# Side-chain swaps in a minibinder against an actinomycete thioesterase

Target, a thioesterase from Actinomycetes (possibly a single domain of the protein): MPVYDVTAPSGQEPPFTLVLLHHAGGSARGFAPLLPHLPRQWRVLGADLPGRLLDRARSRCRTAREAVDHLCGALRPELAGPYAVFGHSMGALLAFELVRRLEAEARGPCWLGVSAVPPPAGGGGAHAAAPAGWPAHRVLRYLHGLGGTPAGADRRTALAELVARTVRQDLEVVGSYRYVDGPPLRTALSVFGGEDDPLAPPHLLRRWSAYTRRPMGCHLFPGGHFYLFDHAEDVSARLVGACRTLLAGDRTAP

Starting design, a 92-residue minibinder: MTKEEKLKKEIKKLRELLEEVKELKRENRGKKKYYRQLFFIIAILENFIDILNDPENEKYREENGEDGEEQAKQIYEIVKEIVEKIKEKLKQ

Computed backbone of the complex, before any changes:
């Protein structure tokens, strides 16, 4: 399981941990554009879901429940101090459920960022995902239309088939998600999105305010579902700013 | 050379290709279309290298008669072909 870690400069206890949760078909390494714009003393963690790409030793997650169970198991031992969570698309839904669980254990983060996915709609599933039976080229064309893959990635190569399989598996996880009603989070929550995202238009993103007792706003950027690749510096600045504001209210903040 | 040494040699070649792609990305920062493609390739290569070095996947390959060296060679050839096509388009 690849873990993406940016070690704190002191080599002692890191002052703050940021957890990054990837979109369907992605990996924690996909957040690389954000990393140069994050404080160097922060520990940055990402965790890929198991059984993806060439990882044949581990069973994949088939449901959102299994994915959240895995993330809790992998991340809980790493979260001894103050931390934040940021999730994009599938990662935002999984982040929301992860934080609900960690809050119930009195171990919630100081901040949650959700990107490019509307909140759960009254007991319904997440966004309609590509059907599990789609052939690889259709899956890749769908992602290309959203701006997630470059042109030509939909060619019928061994790599394209492997990527498409991974995307299909992750979309099955998203499609299994069922929201169980509960109280709003106590965790401060910021919303991020692309102005032109057909999957998460701004008016739906604004509904996230009902899912937390501490809404911190909705940040919109030019672009679609994968706006963050083109706006990594600005996205990182908003993320860092929110965390620093919350840590400044805590007099032990670095 | 031992089986382990042969695999390590092929992984070293993948790391060299990874550095080549990182440099190509830095050189073409203003060409957003290709810049995103190069990020995608970098993420895939890093993931493949991690999986090839993963003890649990090594155990799986041994138990199932799979050849890590051959897998690494195939990944290299596929990714190198894609990178060369991107280089050609960047010249145009």
């Amino acid at each position: 399981m690849p873990v993406y870690d940016v070690t704190a400069p002191s080599g002692q206890e890191p002052p703050f941990t940021l957890v990054l949760l990837h979109h369907a078909g992605g990996s924690a390494r996909g957040f690389a554009p954000l990393l140069p714009h994050l404080p160097r003393q922060w520990r940055v963690l990402g965790a890929d879901l198991p059984g993806r790409l060439l990882d044949r030793a581990r069973s994949r997650c088939r449901t959102a429940r299994e994915a959240v169970d895995h993330l809790c198991g992998a991340l809980r031992p790493e979260l001894a101090g103050p931390y934040a969570v940021f999730g994009h698309s599938m990662g935002a839904l999984l982040a929301f459920e992860l934080v609900r669980r960690l809050e119930a254990e009195a171990r919630g983060p100081c901040w949650l960022g959700v990107s490019a996915v509307p909140p759960p709609a009254g007991g319904g599933g997440a966004h309609a995902a590509a059907p599990a039976g789609w052939p690889a080229h259709r899956v890749l064309r769908y992602l290309h239309g959203l701006g997630g893959t470059p042109a030509g990635a939909d060619r019928r190569t061994a790599l394209a088939e492997l990527v498409a399989r991974t995307v299909r598996q992750d979309l099955e996880v998203v499609g299994s998600y069922r929201y169980v009603d509960g109280p709003p989070l106590r965790t401060a929550l910021s919303v991020f999105g692309g102005e032109d995202d057909p999957l998460a238009p701004p008016h739906l993103l604004r509904r996230w305010s009902a899912y937390t007792r501490r809404p911190m706003g909705c940040h919109l950027f030019p672009g679609g579902h994968f706006y963050l690749f083109d706006h990594a510096e600005d996205v990182s600045a908003r993320l860092v700013g929110a965390c620093r504001t919350l840590l400044a209210g805590d007099r032990t903040a670095p | 050379m031992t089986k382990e040494e042969k695999l390590k040699k092929e992984i070293k070649k993948l790391r060299e290709l990874l550095e080549e792609v990182k440099e190509l990305k830095r050189e073409n920062r203003g060409k957003k279309k290709y810049y995103r493609q190069l990020f995608f390739i970098i993420a895939i290569l890093e993931n493949f290298i991690d999986i090839l070095n993963d003890p649990e996947n090594e155990k799986y390959r041994e138990e199932n008669g799979e050849d890590g060296e051959e897998q690494a060679k195939q990944i290299y050839e596929i990714v190198k072909e894609i990178v060369e096509k991107i280089k050609e388009k960047l010249k145009q």

The site on the target combined oily and charged surfaces. Leu53 and Leu54, on a loop, and Leu159, Leu162 and Val163, on a helix, offered hydrophobic side chains. The same loop continued through Asp55, Arg56, Ala57 and Arg58. Elsewhere lay Arg29, Asp230 and a glycine-rich loop around Pro150. The binder laid its second helix across the site, with its third helix beside the charged loop and its fourth against the leucines.

All structures and effects described here were computed by structure prediction, and none was measured. Each variant was built on the best design so far, called the template, and compared with it. Swaps always refer to binder residues.

## Glu46Asp

Glu46Asp was predicted to leave binding about the same. On the binder's second helix, Glu46 had lain against the target's Arg29 and formed a salt bridge with it. Aspartate, one carbon shorter, kept the contact but lost the bridge, suggesting that this charge pair contributed little. The starting design remained the template.

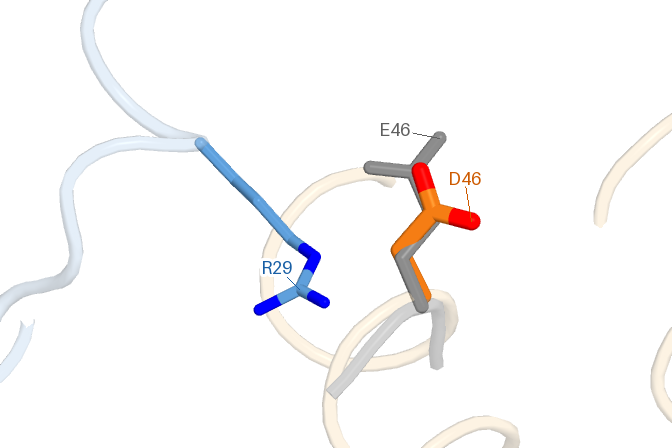
Glu46Asp beside the target's Arg29, with the old side chain in gray, the new one in orange and target residues in blue. Here and below, any dashes link polar atoms that lie close in one sampled model; a bond that most other predictions lack is treated as absent in the text.

## Glu56Met + Ile75Leu

This pair made little difference to predicted binding. Met56, on the third helix, still rested against the target's Arg58 but could not form glutamate's salt bridge. On the fourth helix, Leu75 lost the steady contact that isoleucine had made with the target's Leu54. Other contacts came and went along the second helix, possibly offsetting one another. Neither swap was kept.

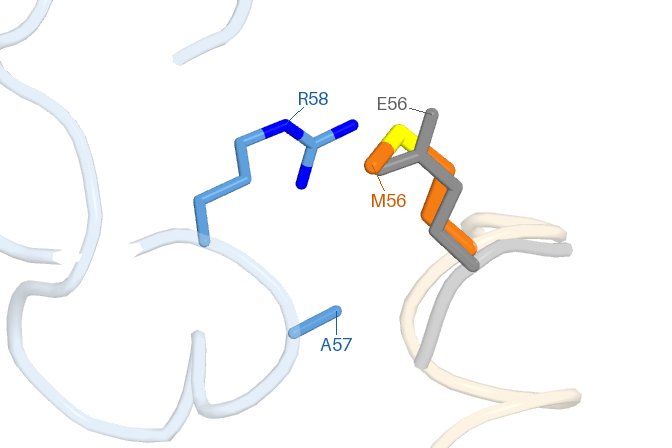
Glu56Met with the target's Ala57 and Arg58.

## Ile44Leu

Ile44Leu was predicted to improve binding. In the middle of the second helix, isoleucine had touched the target's Leu53, whereas leucine reached both Leu53 and Leu159. The binder's Asn47 also gained a hydrogen bond to the target's Ser27, and Phe39 met the target's Ala32.

Leucine is the same size as isoleucine but branches farther from the backbone, which probably let it span the two hydrophobic neighbours better. This variant became the template.

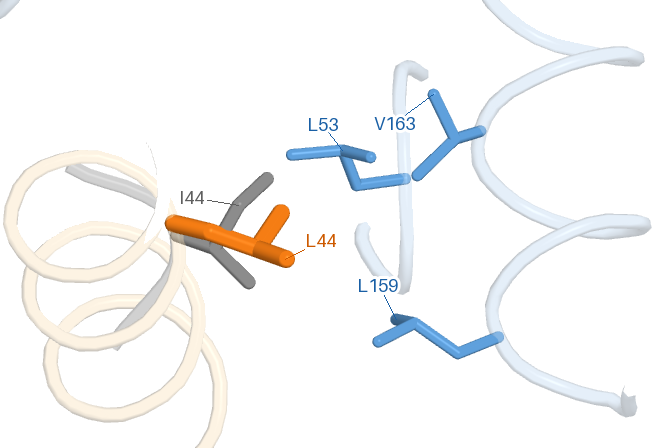
Ile44Leu among the target's Leu53, Leu159 and Val163.

## Glu66Leu + Ile75Leu

Together, these swaps were predicted to impair binding. Glu66, in a binder loop, had formed a salt bridge with the target's Arg56, while Leu66 found no steady partner. Leu75 this time preserved the contact with the target's Leu54, and Asn47 lost its bond to the target's Ser27. The missing salt bridge was a plausible cause, although the pair could not establish that. Both swaps were dropped.

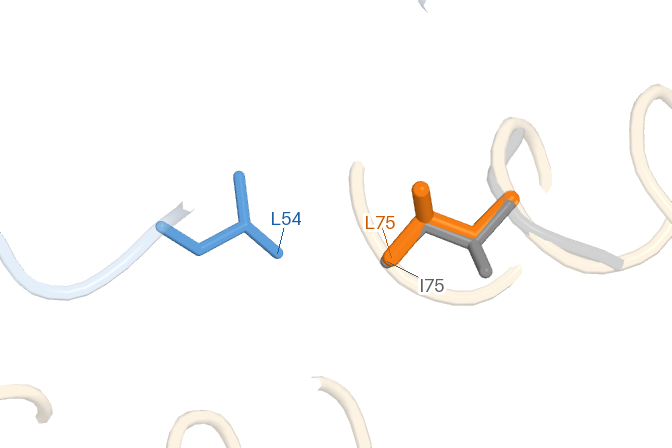
Ile75Leu next to the target's Leu54.

## Ile51Trp + Asn57Lys

A large loss of binding was predicted for Ile51Trp + Asn57Lys. Trp51, on the second helix, touched the target's Leu54 and Asp55 as isoleucine had. On the third helix, Asn57 had hydrogen-bonded to the target's Asp55 and to the backbone of Arg56 and Ala57. Lysine traded those bonds for a salt bridge with Asp55 and brought its positive charge close to Arg58.

The binder's Asp54 and Glu56 also lost interactions with that arginine. Either tryptophan's bulk or the broken hydrogen bonds could have been responsible, and the template was unchanged.

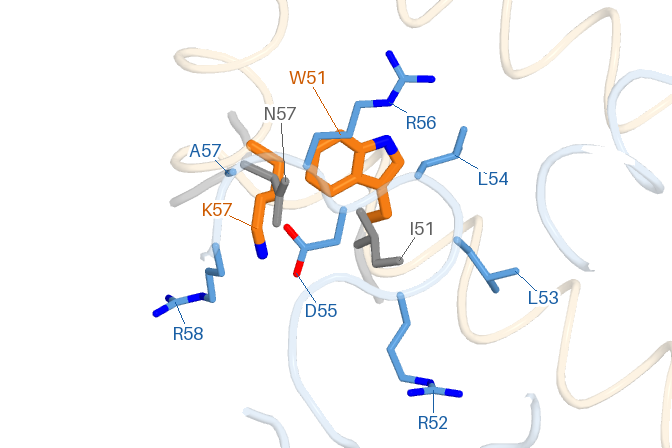
Ile51Trp + Asn57Lys along the target's loop from Arg52 to Arg58.

## Leu44Glu + Tyr60Phe

Predicted binding weakened with this pair. Where Leu44 had nestled against the target's Leu53 and Leu159, glutamate only grazed Gly25, Leu53 and Val163. Phe60, on the third helix, stayed against the target's Arg56 and Ala57 but lacked tyrosine's hydrogen bond to Arg56. A carboxylate gives up water at a cost that oily neighbours cannot repay, making Glu44 the likelier problem. The variant was set aside.

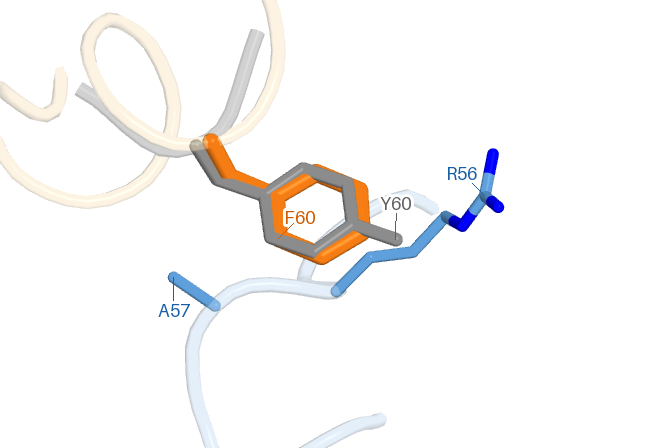
Tyr60Phe beside the target's Arg56 and Ala57.

## Glu56Asp + Tyr60Phe

Glu56Asp + Tyr60Phe had no clear effect on predicted binding. Asp56 retained the salt bridge to the target's Arg58, though it no longer lay along that side chain. Phe60 again kept the ring contacts without the hydrogen bond. The tyrosine hydroxyl therefore seemed dispensable, which strengthened the suspicion against Glu44 in the previous variant. The template stayed as it was.

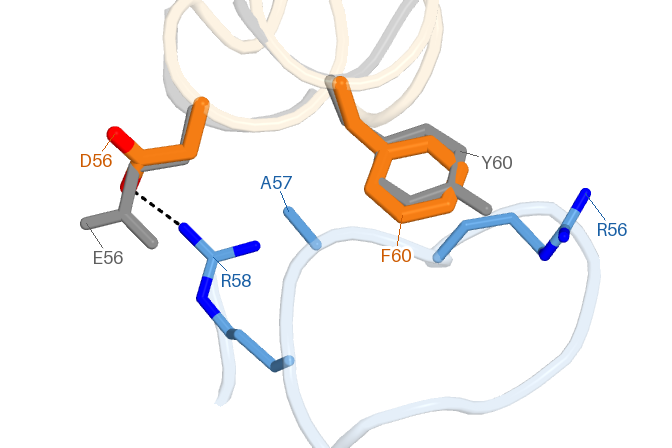
Glu56Asp + Tyr60Phe with the target's Arg56, Ala57 and Arg58.

## Tyr60Gln + Glu66Trp

These two swaps were predicted to impair binding. Gln60 still touched the target's Arg56 and Ala57, but without a ring or the hydrogen bond. Trp66 leaned on Arg56 in place of glutamate's salt bridge. The binder's Asn47 lost its bond to Ser27, and Glu56 no longer rested against Arg58.

Both variants that replaced Glu66 had fared worse, hinting that its charge mattered, though each carried a second swap. Neither change went forward.

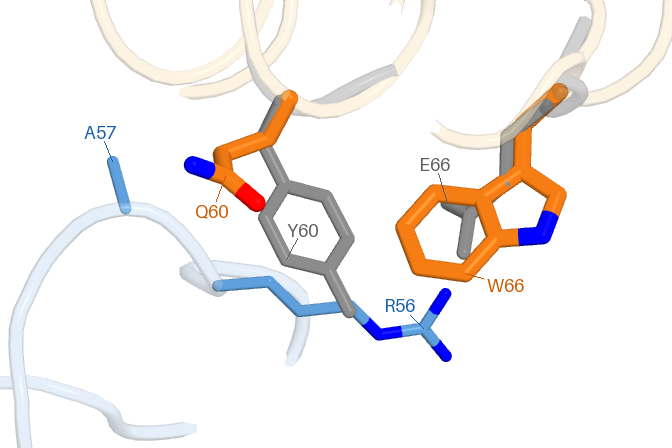
Tyr60Gln + Glu66Trp around the target's Arg56 and Ala57.

## Phe40Leu

Predicted binding held roughly steady with Phe40Leu. On the second helix, the phenylalanine ring had spanned the target's Pro150 and Val163. The smaller leucine gave up Val163 and settled against Gly148, Thr149 and Pro150. One set of contacts apparently substituted for the other, and Phe40 stayed in the template.

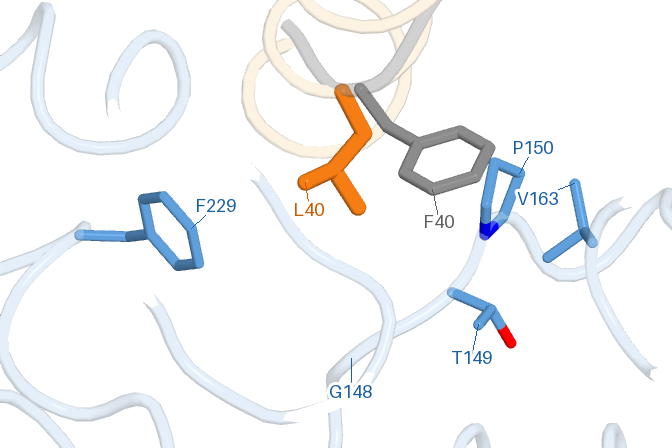
Phe40Leu near the target's Gly148, Thr149, Pro150, Val163 and Phe229.

## Lys32Met

Lys32Met was predicted to be roughly neutral. Lysine, early in the second helix, had only brushed the target's Asp230, and methionine made similarly faint contact with Phe229 and Asp230. The position was probably too peripheral for its charge to matter. The swap was not adopted.

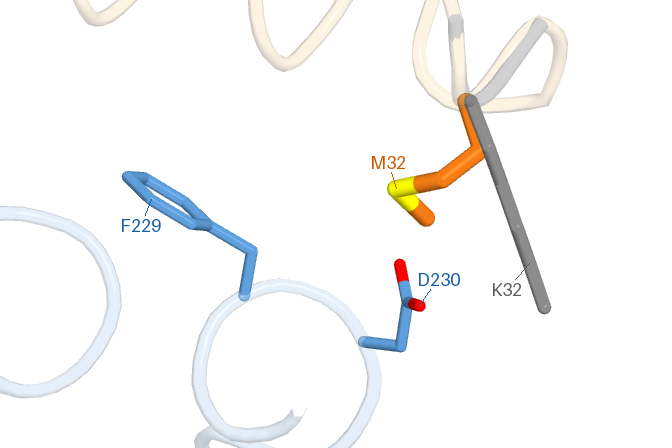
Lys32Met near the target's Phe229 and Asp230.

## Asn57Lys

On its own, Asn57Lys was predicted to impair binding severely. Lysine again formed a salt bridge with the target's Asp55 at the expense of asparagine's hydrogen bonds to Asp55 and the loop backbone. Again the binder's Asp54 and Glu56 lost interactions with the target's Arg58, and new contacts from Tyr60 and Gln71 did not compensate.

This swap was thus enough for a large loss without Trp51. Asparagine's short amide can both donate and accept hydrogen bonds, and it probably fitted this loop in a way that a long, flexible cation could not. Asn57 was retained.

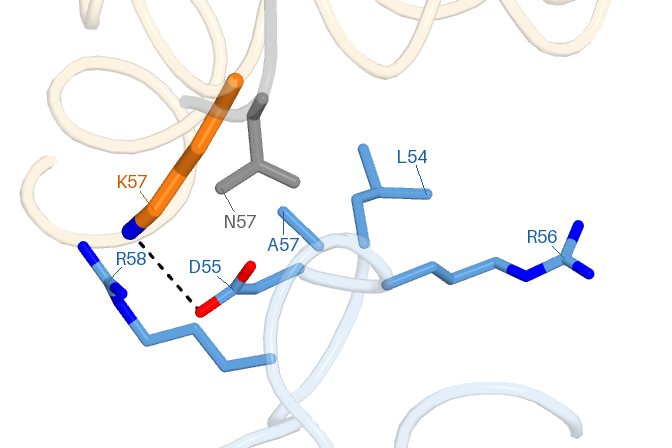
Asn57Lys against the target's loop from Leu54 to Arg58.

## Phe39Asn + Phe40Tyr

Binding was predicted to improve with these neighbouring swaps on the second helix. Phe39 had covered the target's Gly30, Ala32 and Pro33, whereas asparagine merely skimmed Pro33. Tyr40 kept the contact with the target's Pro150 but not Val163, and Asn47 lost touch with the target's Leu53.

These thinner contacts did not explain the gain, and neither swap could be credited alone. Both entered the template.

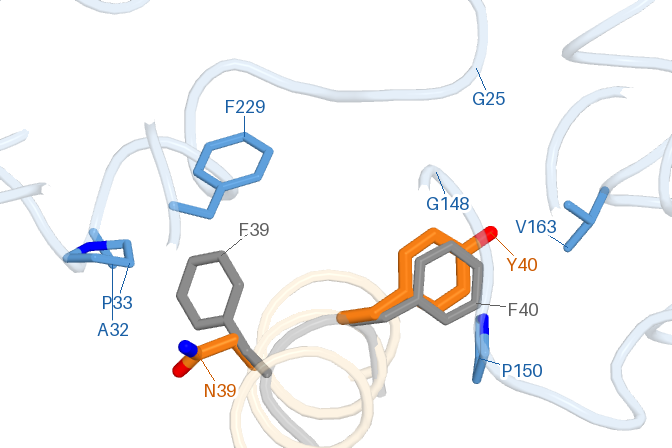
Phe39Asn + Phe40Tyr with target residues including Ala32, Pro33, Pro150 and Val163.

## Glu46Leu + Gln71Leu

Glu46Leu + Gln71Leu was predicted to improve binding. Leu46 lay against the target's Arg29 without glutamate's salt bridge, while position 71, on the fourth helix, had no steady target contact before or after. Tyr40 now hydrogen-bonded to the backbone of the target's Gly25 and touched Val163. The binder's Asn47 regained Leu53 but lost hydrogen bonds to Ser27 and Arg29.

Arginine's hydrocarbon stem can suit a nonpolar partner, and Leu71 may have helped the binder's own helices sit together. The two contributions could not be separated, and both swaps were carried forward.

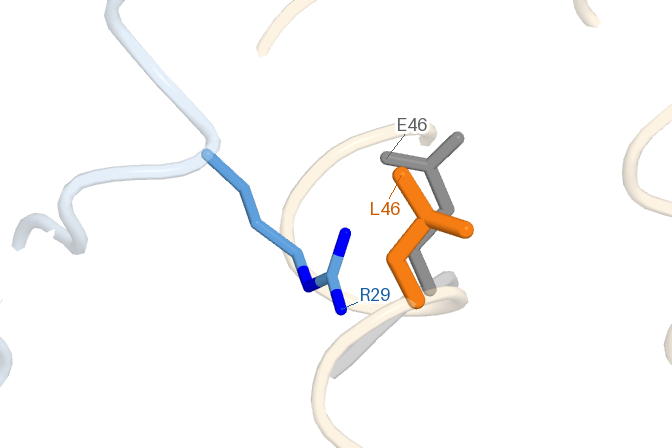
Glu46Leu beside the target's Arg29.

## Tyr40Gln + Leu46Trp

No appreciable change in binding was predicted for this pair. Gln40 exchanged tyrosine's contacts with the target's Gly25 and Val163 for contact with Pro150 and a hydrogen bond to the Ala151 backbone. Trp46 rested on the target's Arg29 as leucine had. The binder's Gln37 and Ile41 gained contacts with the Pro150 loop, while Ile78 lost the target's Leu159. Gains and losses may have balanced, and the template was kept.

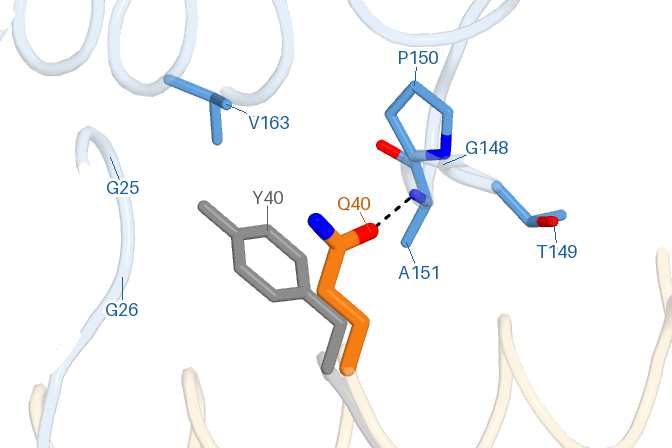
Tyr40Gln with target residues including Gly25, Pro150, Ala151 and Val163.

## Gln37Leu

Gln37Leu left predicted binding essentially unchanged. Glutamine, on the second helix, had made only glancing contact with the target's glycine-rich loop. Leucine sat more firmly against Gly147 and Pro150, but added contact there evidently brought little benefit. Gln37 remained.

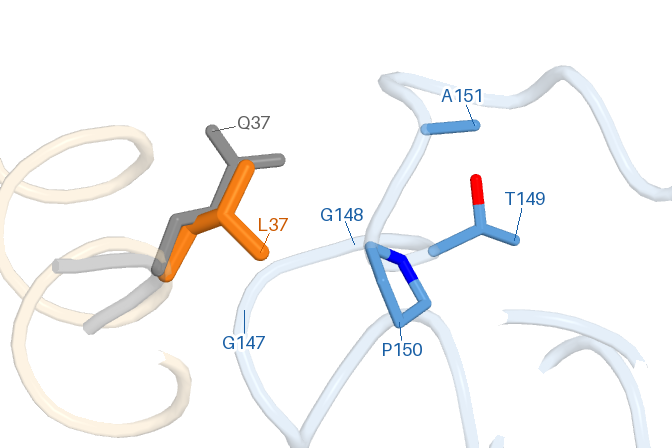
Gln37Leu along the target's loop from Gly147 to Ala151.

## Asp50Ser

With Asp50Ser, binding was predicted to stay much the same. Aspartate, on the second helix, had formed a salt bridge with the target's Arg29, which the small, neutral serine scarcely reached. As at position 46, pairing a charge with this arginine seemed optional. The swap was not kept.

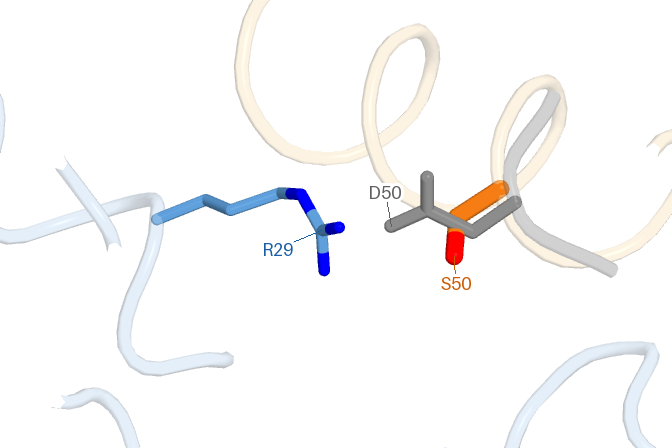
Asp50Ser next to the target's Arg29.

## The resulting design

The best design carried Phe39Asn + Phe40Tyr + Ile44Leu + Glu46Leu + Gln71Leu. It was predicted to bind far better than the starting design, with a confidently modelled interface.

Final sequence: MTKEEKLKKEIKKLRELLEEVKELKRENRGKKKYYRQLNYIIALLLNFIDILNDPENEKYREENGEDGEELAKQIYEIVKEIVEKIKEKLKQ

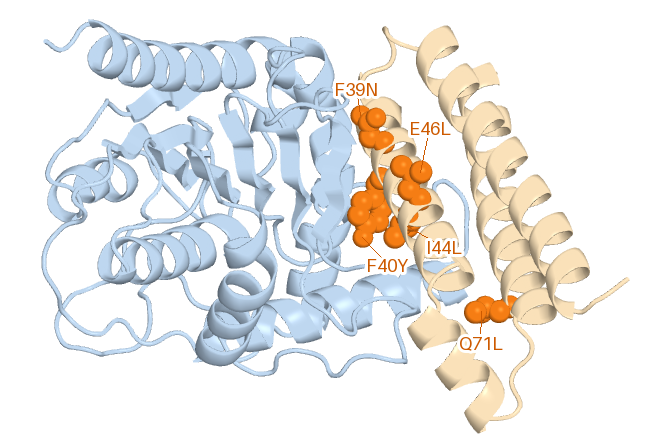
The final complex, with the target in pale blue, the binder in pale orange and side chains that differ from the start as orange spheres.

## What this target wants from a binder

The predictions favored a hydrophobic centre, with binder Leu44 spanning the target's Leu53 and Leu159. Binder Phe48, Ile51, Ile75, Ile78 and Ile82 extended that surface over the target's Leu54, Leu159 and Leu162, though none was tested alone. At the target's charged loop, the predictions favored the hydrogen-bonding amide of Asn57, and more tentatively an acid at position 66 and an aromatic ring at 60, both facing Arg56.

Binder Tyr40 with Asn39, and Leu46 with Leu71, were favored as pairs. Positions 32, 37, 50 and 56 tolerated the swaps tried, and salt bridges to the target's Arg29 appeared individually expendable. The predictions argued most strongly against lysine at binder position 57, even with its new salt bridge, and less certainly against a charge at 44 or a hydrophobic replacement for Glu66.